# Mutating a nanobody against a Heimdallarchaeum Gar1/Naf1 family protein

## The starting design

The starting design was a 118-residue nanobody that met its target, a Gar1/Naf1 family protein from Heimdallarchaeum, with all three CDR loops and part of its framework. Every structure and effect described here is a model's prediction, and none has been tested by experiment.

Target sequence: MSAPPIKKLGRFLHISDLGNLIIKSPDKLPKIGSAVVTEKMVHIGVVNDIFGPVKAPYVSVKLKEGAQEYLSPETILYSLQPKKKRKQKKKRFK

Starting nanobody: QVQLQESGGGLVQPGGSLRLSCAASGSVSSIDVMGWYRQVPGKERELVATISSSGKTYFADSARGRFTISRGNAKNTVYLQMNNLKPEDTAVYYCWSFDLDDYPEDTWGQGTQVTVSS

Predicted starting complex, target first:
Amino acid sequence: MSAPPIKKLGRFLHISDLGNLIIKSPDKLPKIGSAVVTEKMVHIGVVNDIFGPVKAPYVSVKLKEGAQEYLSPETILYSLQPKKKRKQKKKRFK
Amino acid sequence: QVQLQESGGGLVQPGGSLRLSCAASGSVSSIDVMGWYRQVPGKERELVATISSSGKTYFADSARGRFTISRGNAKNTVYLQMNNLKPEDTAVYYCWSFDLDDYPEDTWGQGTQVTVSS
């Protein structure tokens, strides 16, 4: 199926002192590097870390400049994974 | 590389309508989401509407009910139909695309001016 994988992350818990968006224990963990969007498909940042307890990890999102204007306590966030590379051998030049 | 070219902006009276078009070229098969943002001088760029590759649409509250967004048959053109325009809709409108290939990337058009004179 070629639709981009979308994982619901839920609402954020808070924004850290470094400006990263912190999400507690989403049901499905995103991959580091995944894009993070709002329910209206506004690109707000990328997953930069997953940390904390193995059974209840936290997800950290590095926000784009200006992204906080699209966020409220009610905002539902989603991750979009990068598309997988083709099965053909990858050429370094291309 | 994706390039975006907007058209359709202009001057219109309050209550009028405009249709904006955006044509994408280059690596268009990698585009996952397209949409429109707008910017009033001195303010941050704000969402107007987005449309996914599956055709699902999303709108900012200020646009809901008055604007529609659609894609062309080849999926590399996006349209914004704006009805019942108000002076507060005056802005530069930017086409935007979002690509989830190997490296997630936003691409922006150069913008088209929409002016709603009171």

Numbering runs sequentially along each chain and follows no antibody scheme.

Nanobody Val33, Leu47, Thr50, Tyr58 and Phe59 surrounded the target loop from Glu39 to Val42, and nanobody Asp61 formed a salt bridge with that loop's Lys40. CDR3 lay across target Ala35, His43 and Leu80, while both CDR1 and CDR3 reached target Lys83. Each mutant was compared with the parent sequence, meaning the best nanobody found up to that point.

## Ser30Asn, Val33Leu and Tyr58Phe

In CDR1, the backbone of Ser30 hydrogen-bonded to target Lys83, and Val33 rested on target Met41. In CDR2, Tyr58 lay along target Glu39, Lys40 and Met41. Predicted affinity for this mutant fell sharply. It could not be placed reliably on the target, so no single mutation could be blamed.

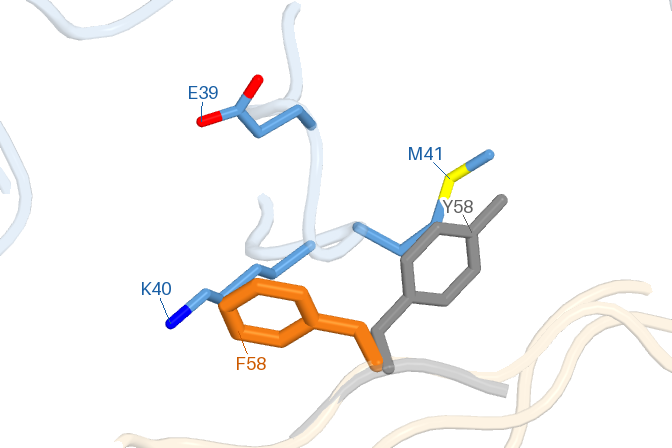
Tyr58Phe is overlaid on the parent's pose beside target Glu39, Lys40 and Met41, with the old side chain gray, the new one orange and the target blue. The close-ups each come from a single predicted structure, whose polar contacts are dashed; the text goes by what most predictions agree on, which may be fewer bonds.

## Ser29Tyr

Ser29 of CDR1 only grazed target Lys83. Predicted binding under Ser29Tyr was severely impaired, and no dependable binding geometry emerged. So slight a contact does not explain the loss, though a large ring may have disturbed the loop.

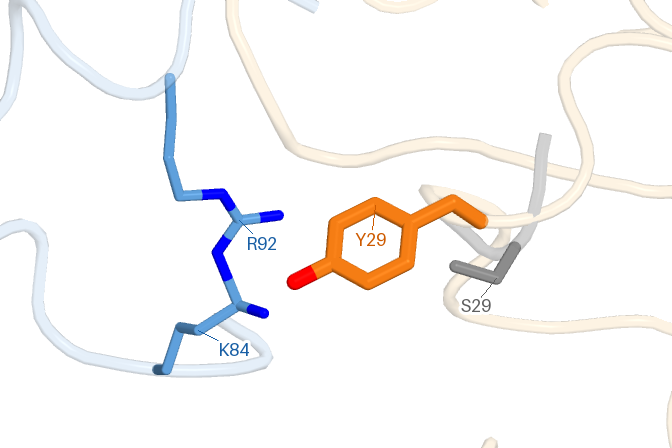
Ser29Tyr is shown with target Lys84 and Arg92.

## Ser30Gln, Tyr58Gln and Trp96Gln

Ser30 bonded to target Lys83, Tyr58 covered target Glu39 to Met41, and Trp96 of CDR3 brushed target Met41 and His43. For predicted binding, the three glutamines were strongly detrimental. The complex became uncertain, perhaps because flexible polar side chains replaced two broad rings.

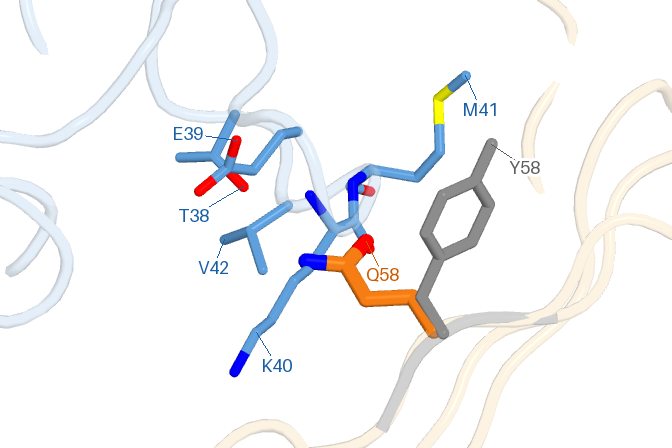
Tyr58Gln is overlaid on the parent's pose beside target Thr38 through Val42.

## Phe59Trp

Phe59 of CDR2 hydrogen-bonded to target Lys40 through its backbone. The mutant was predicted to perform on par with the parent sequence and was not kept. Tryptophan made the same bond, probably because a backbone contact depends little on which ring is attached.

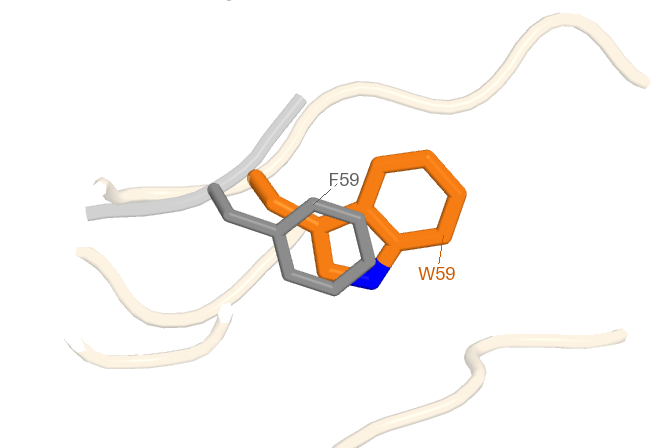
Phe59Trp is shown with no target residue near enough to draw.

## Ser30Tyr, Phe98Tyr and Leu100Arg

Ser30 bonded to target Lys83. In CDR3, Phe98 sat against target Ala35 and His43, while Leu100 touched target Pro4 and Leu80 and shared a backbone hydrogen bond with Lys83. Predicted affinity dropped steeply, leaving no trustworthy pose. Arginine may have been ill suited to a nonpolar patch bordered by lysine, although it was not tested alone.

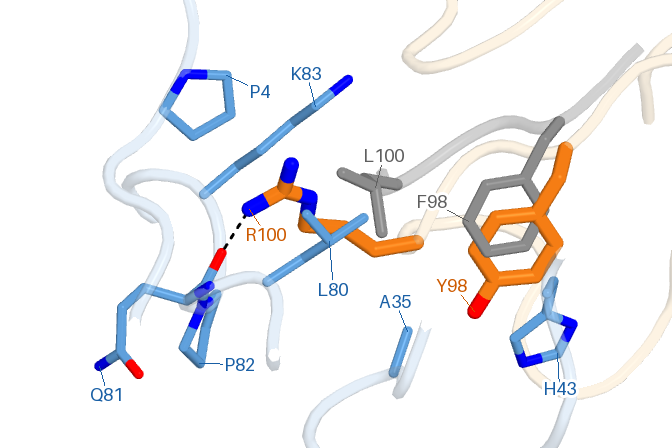
Leu100Arg and Phe98Tyr are shown with target Pro4, Ala35, His43 and Leu80 through Lys83.

## Phe98Arg, Asp101Glu and Pro104Gly

Within CDR3, Phe98 and Pro104 both met target Ala35, Phe98 also met His43, and Asp101 grazed target Lys83. Modelled binding was badly impaired, and the nanobody's position was unresolved. Putting a charge on a nonpolar contact and loosening the loop with glycine could each have contributed.

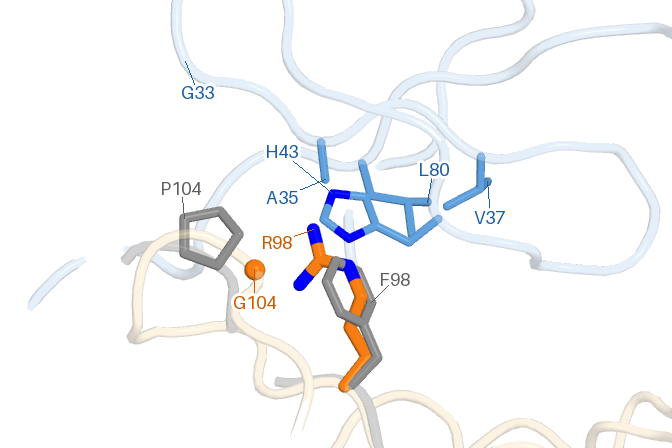
Phe98Arg and Pro104Gly are overlaid on the parent's pose near target Gly33, Ala35, Val37, His43 and Leu80.

## Leu100Ala

Leu100 spanned target Pro4 and Leu80, with its backbone bonded to target Lys83. For predicted binding, Leu100Ala was highly beneficial, and this mutant became the parent sequence.

Alanine retained only the Leu80 contact, but other nanobody residues gained partners. Asp32 met target Pro4, Phe98 reached target Leu80, and the Leu47 backbone hydrogen-bonded to target Tyr70. The likely reading is that leucine had been too bulky, and trimming it let the surfaces settle together.

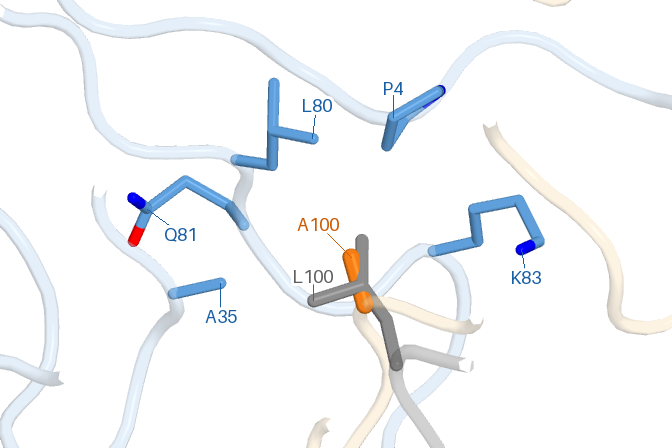
Leu100Ala is shown with target Pro4, Ala35, Leu80, Gln81 and Lys83.

## Val28Thr, Phe98Leu and Asp101Gly

Val28 of CDR1 had no lasting target contact. Phe98 touched target Ala35, His43 and Leu80, and Asp101 now hydrogen-bonded to the backbone of target Lys83. The mutant was predicted to perform far worse than the parent sequence.

Leu98 kept only His43, Gly101 merely brushed target Pro82, and Thr28 stayed out of contact. Nanobody Tyr58 gained a bond to the target Glu39 backbone, but Phe59 and Asp61 lost their bonds to target Lys40, and Leu47 its bond to target Tyr70. These distant losses suggest that the whole nanobody shifted.

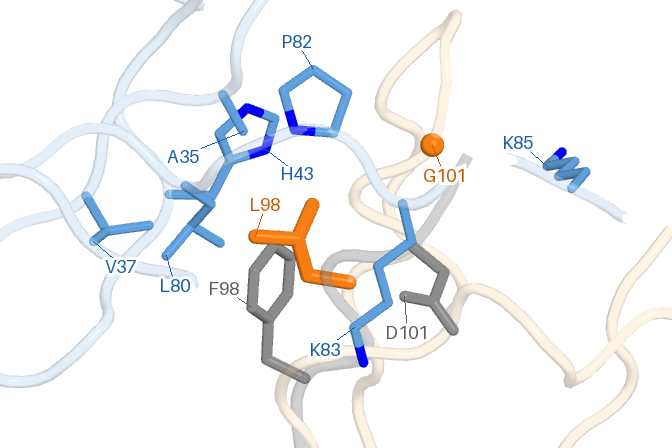
Phe98Leu and Asp101Gly are shown with target Ala35, Val37, His43, Leu80, Pro82, Lys83 and Lys85.

## Ser30Ala, Ser53Ala and Tyr58Arg

Ser30 no longer held the target, Ser53 of CDR2 skimmed the target's N-terminus, and Tyr58 covered target Glu39 to Met41. Predicted affinity went down heavily, with no credible complex. Arg58 was a plausible cause, since it exchanged a ring for a positive charge beside target Lys40.

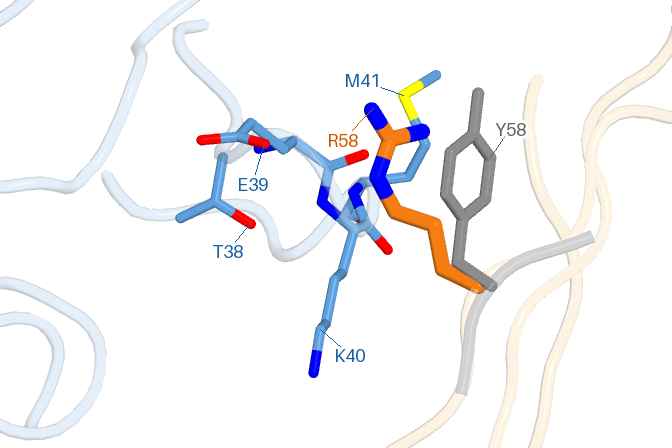
Tyr58Arg is overlaid on the parent's pose beside target Thr38 through Met41.

## Tyr58Pro, Phe59Lys and Asp101Glu

Tyr58 and Phe59 both engaged target Lys40, and Asp101 bonded to the target Lys83 backbone. Computed binding was greatly impaired, and the pose was left in doubt. Proline removed the ring and may have distorted the backbone beside the bond to Lys40.

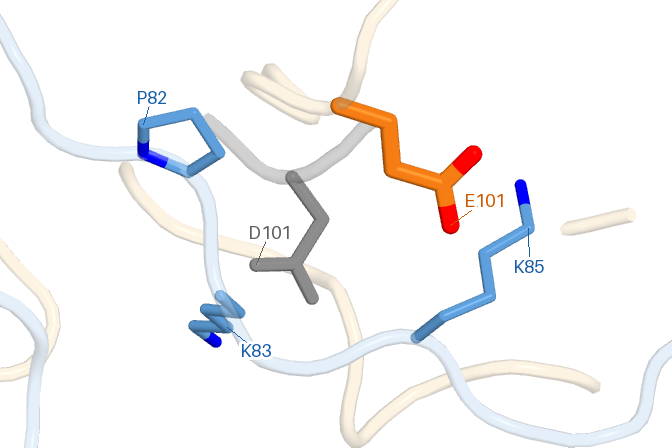
Asp101Glu is shown with target Pro82, Lys83 and Lys85.

## Phe98Ser, Asp101Tyr and Tyr103Glu

Phe98 covered target Ala35, His43 and Leu80, Asp101 bonded to target Lys83, and Tyr103 of CDR3 had no regular partner. This combination was predicted to be very detrimental and gave no settled arrangement. Serine may have been too small and polar to cover that patch.

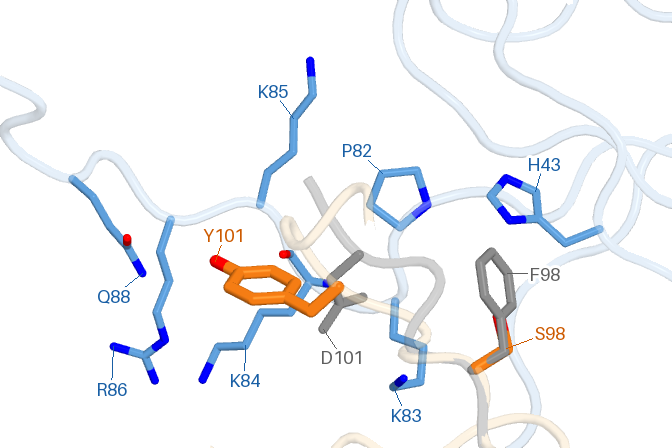
Asp101Tyr and Phe98Ser are overlaid on the parent's pose near target His43, Pro82 through Arg86, and Gln88.

## Val33Lys, Met34Leu and Tyr103Phe

Val33 leaned on target Met41, whereas Met34 and Tyr103 made no consistent target contact. The mutant was predicted to fare much worse than the parent sequence and could not be positioned with confidence. Lysine probably suited the nonpolar methionine poorly, though its effect was not isolated.

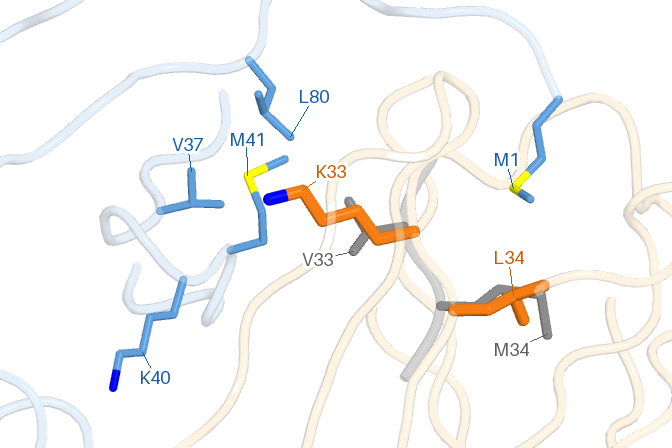
Val33Lys and Met34Leu are overlaid on the parent's pose near target Met1, Val37, Lys40, Met41 and Leu80.

## Ile31Ser, Ser53Phe and Asp101Gln

Ile31 of CDR1 had no stable target partner, Ser53 skimmed the target's N-terminus, and Asp101 bonded to target Lys83. Predicted affinity fell a long way.

Phe53 reached target Ala3 and Ile6, and nanobody Asp102 met target Lys87. However, Gln101 made only glancing contacts, and nanobody Asp32 left target Pro4. Ser31 still did not engage the target, so any harm it did was probably through the shape of CDR1.

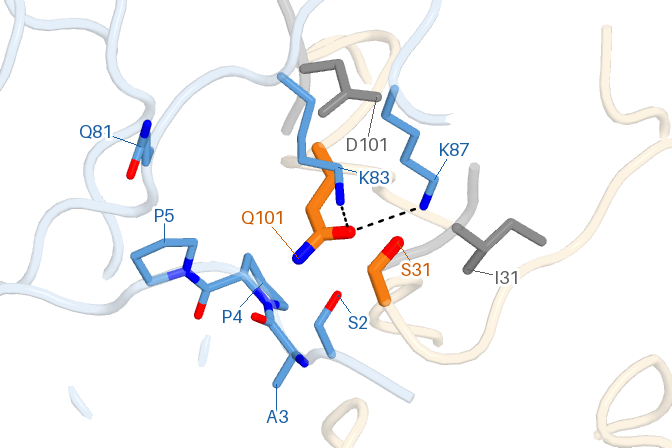
Asp101Gln and Ile31Ser are shown with target Ser2 through Pro5, Gln81, Lys83 and Lys87.

## Asp102Tyr

Asp102 of CDR3 lightly touched target Gly33, Pro82 and Arg86. Predicted binding under Asp102Tyr was preserved, and the parent sequence stayed. The ring settled against Gly33 and Pro82, perhaps only making up for the loss of an acid near the target's basic tail.

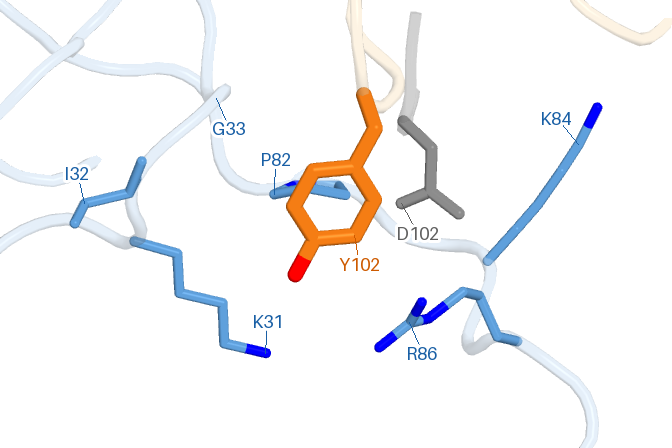
Asp102Tyr is shown with target Lys31, Ile32, Gly33, Pro82, Lys84 and Arg86.

## Ser52Ala, Tyr103Thr and Asp106Leu

Ser52 and Tyr103 had no persistent target contacts. Asp106 of CDR3 lay against target His43, hydrogen-bonded to it and formed a salt bridge with target Lys64. For predicted binding, these mutations were severely detrimental, and no reliable pose remained. Leucine can make neither polar interaction, which made it the likeliest cause.

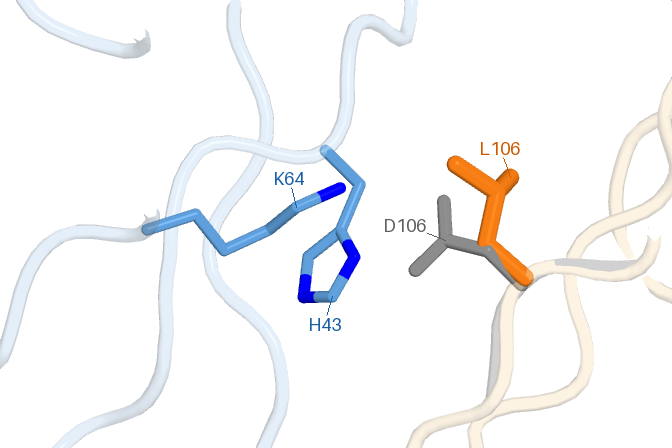
Asp106Leu is overlaid on the parent's pose beside target His43 and Lys64.

## Ser52Thr, Ser53Asn and Asp101Gly

Ser52 lacked a steady partner, Ser53 skimmed target Met1 to Pro4, and Asp101 bonded to target Lys83. The mutant was predicted to perform better than the parent sequence and replaced it, carrying all three mutations forward.

Thr52 met target Met41, while Asn53 touched target Met1 and hydrogen-bonded to the Ser2 backbone. Gly101 only brushed target Pro82. At target Tyr70, nanobody Tyr37 gained a contact as Leu47 lost its bond. The slightly larger CDR2 side chains may have filled gaps, but the credit could not be divided.

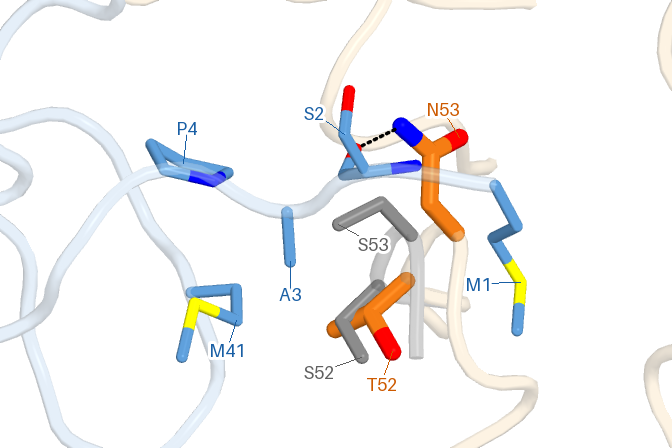
Ser53Asn and Ser52Thr are shown with target Met1 through Pro4 and Met41.

## Asp32Tyr, Ser54Gly and Asp102Phe

Asp32 touched target Pro4 and formed a salt bridge with target Lys83. Ser54 grazed target Met1, and Asp102 grazed target Gly33 and Pro82. Predicted affinity went down.

Tyr32 spread over target Pro4, Pro5 and Leu80 without the salt bridge, Gly54 remained peripheral, and Phe102 met target Arg86. Nanobody Pro104 lost contact with target Val46. The added nonpolar contact may not have repaid the removal of two acids near a basic surface.

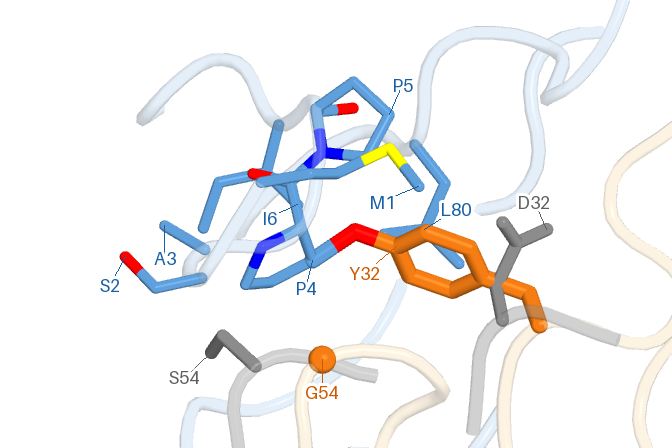
Asp32Tyr and Ser54Gly are shown with target Met1 through Ile6 and Leu80.

## Phe98Leu, Gly101Lys and Asp102Tyr

Phe98 covered target Ala35, His43 and Leu80, while Gly101 and Asp102 hovered near target Pro82. Predicted binding was improved, and the mutant became the parent sequence with all three mutations.

Leu98 kept only His43, Lys101 grazed target Gly33 and Pro82, and Tyr102 lay against target Lys31, Gly33 and Pro82. Nanobody Tyr103 now touched target Gly33 and bonded to it backbone to backbone. Nanobody Leu47 regained its bond to target Tyr70 as Tyr37 let go. Tyr102 alone had been neutral in an earlier parent and Leu98 had appeared in a much poorer mutant, so the gain probably depended on CDR3 rearranging as a whole.

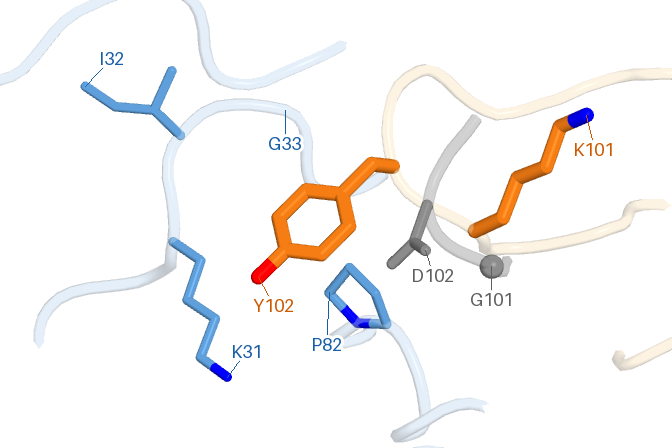
Asp102Tyr and Gly101Lys are shown with target Lys31, Ile32, Gly33 and Pro82.

## Asn53Arg, Tyr58Phe and Asp106Glu

Asn53 bonded to the target Ser2 backbone, Tyr58 covered target Glu39 to Met41, and Asp106 held target His43 and Lys64. For predicted binding, the combination was neutral, and it was not kept.

Phe58 and Glu106 reproduced the old contacts, suggesting that the ring and the acid were the features that mattered. Arg53 exchanged the hydrogen bond for contact with target Ser2 and Ala3, and brought its charge near the like charge of target Lys83.

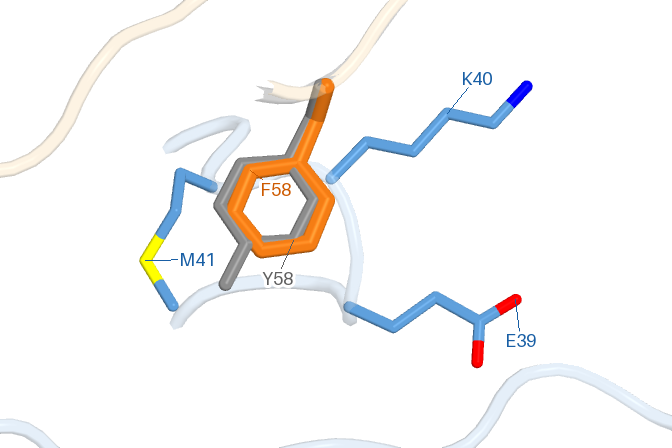
Tyr58Phe is shown with target Glu39, Lys40 and Met41.

## The final design

The best design carried Ser52Thr, Ser53Asn, Phe98Leu, Leu100Ala, Asp101Lys and Asp102Tyr. It was predicted to bind far better than the starting nanobody, with a confidently modelled interface.

Final nanobody: QVQLQESGGGLVQPGGSLRLSCAASGSVSSIDVMGWYRQVPGKERELVATITNSGKTYFADSARGRFTISRGNAKNTVYLQMNNLKPEDTAVYYCWSLDAKYYPEDTWGQGTQVTVSS

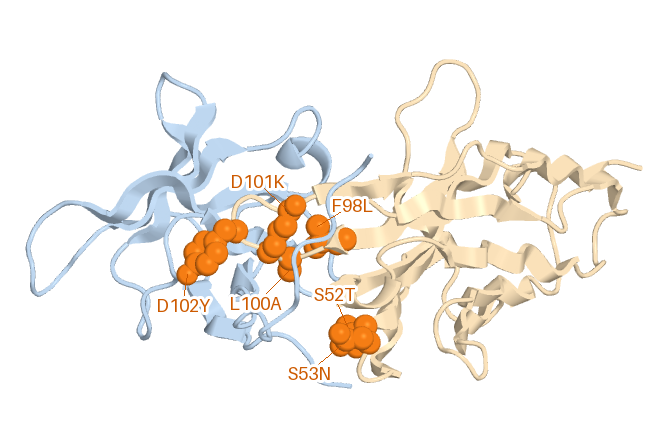
The final complex is shown with the target pale blue, the nanobody pale orange and the side chains that differ from the start as orange spheres.

## What this target wants from a binder

The predictions favored close cover of the target's Glu39 to Val42 loop. That meant an aromatic ring at nanobody position 58, compact side chains at 33 and 52 against target Met41, and bonds from Thr50, the Phe59 backbone and Asp61 to target Lys40. At the edges, nanobody Arg45 and Leu47 bonded to target Tyr70, and Asn53 to the target's N-terminus.

In CDR3, the clearest preference was for a small residue at 100 against target Leu80, the only improvement traced to a single mutation. The better designs also had phenylalanine or leucine at 98, Pro104 against target Ala35, and an acid at 106 for target His43 and Lys64. Tyrosines at 102 and 103 served against target Gly33 in the final loop, while position 101 accepted quite different side chains.

The predictions disfavored tyrosine at 29. Less certainly, because these mutations came in groups, they argued against losing the ring at 58, placing charges at 33, 98 or 100, and removing the acids at 32 or 106. Added contact alone did not reliably raise predicted affinity, so each side chain had to be judged by how the rest of the interface responded.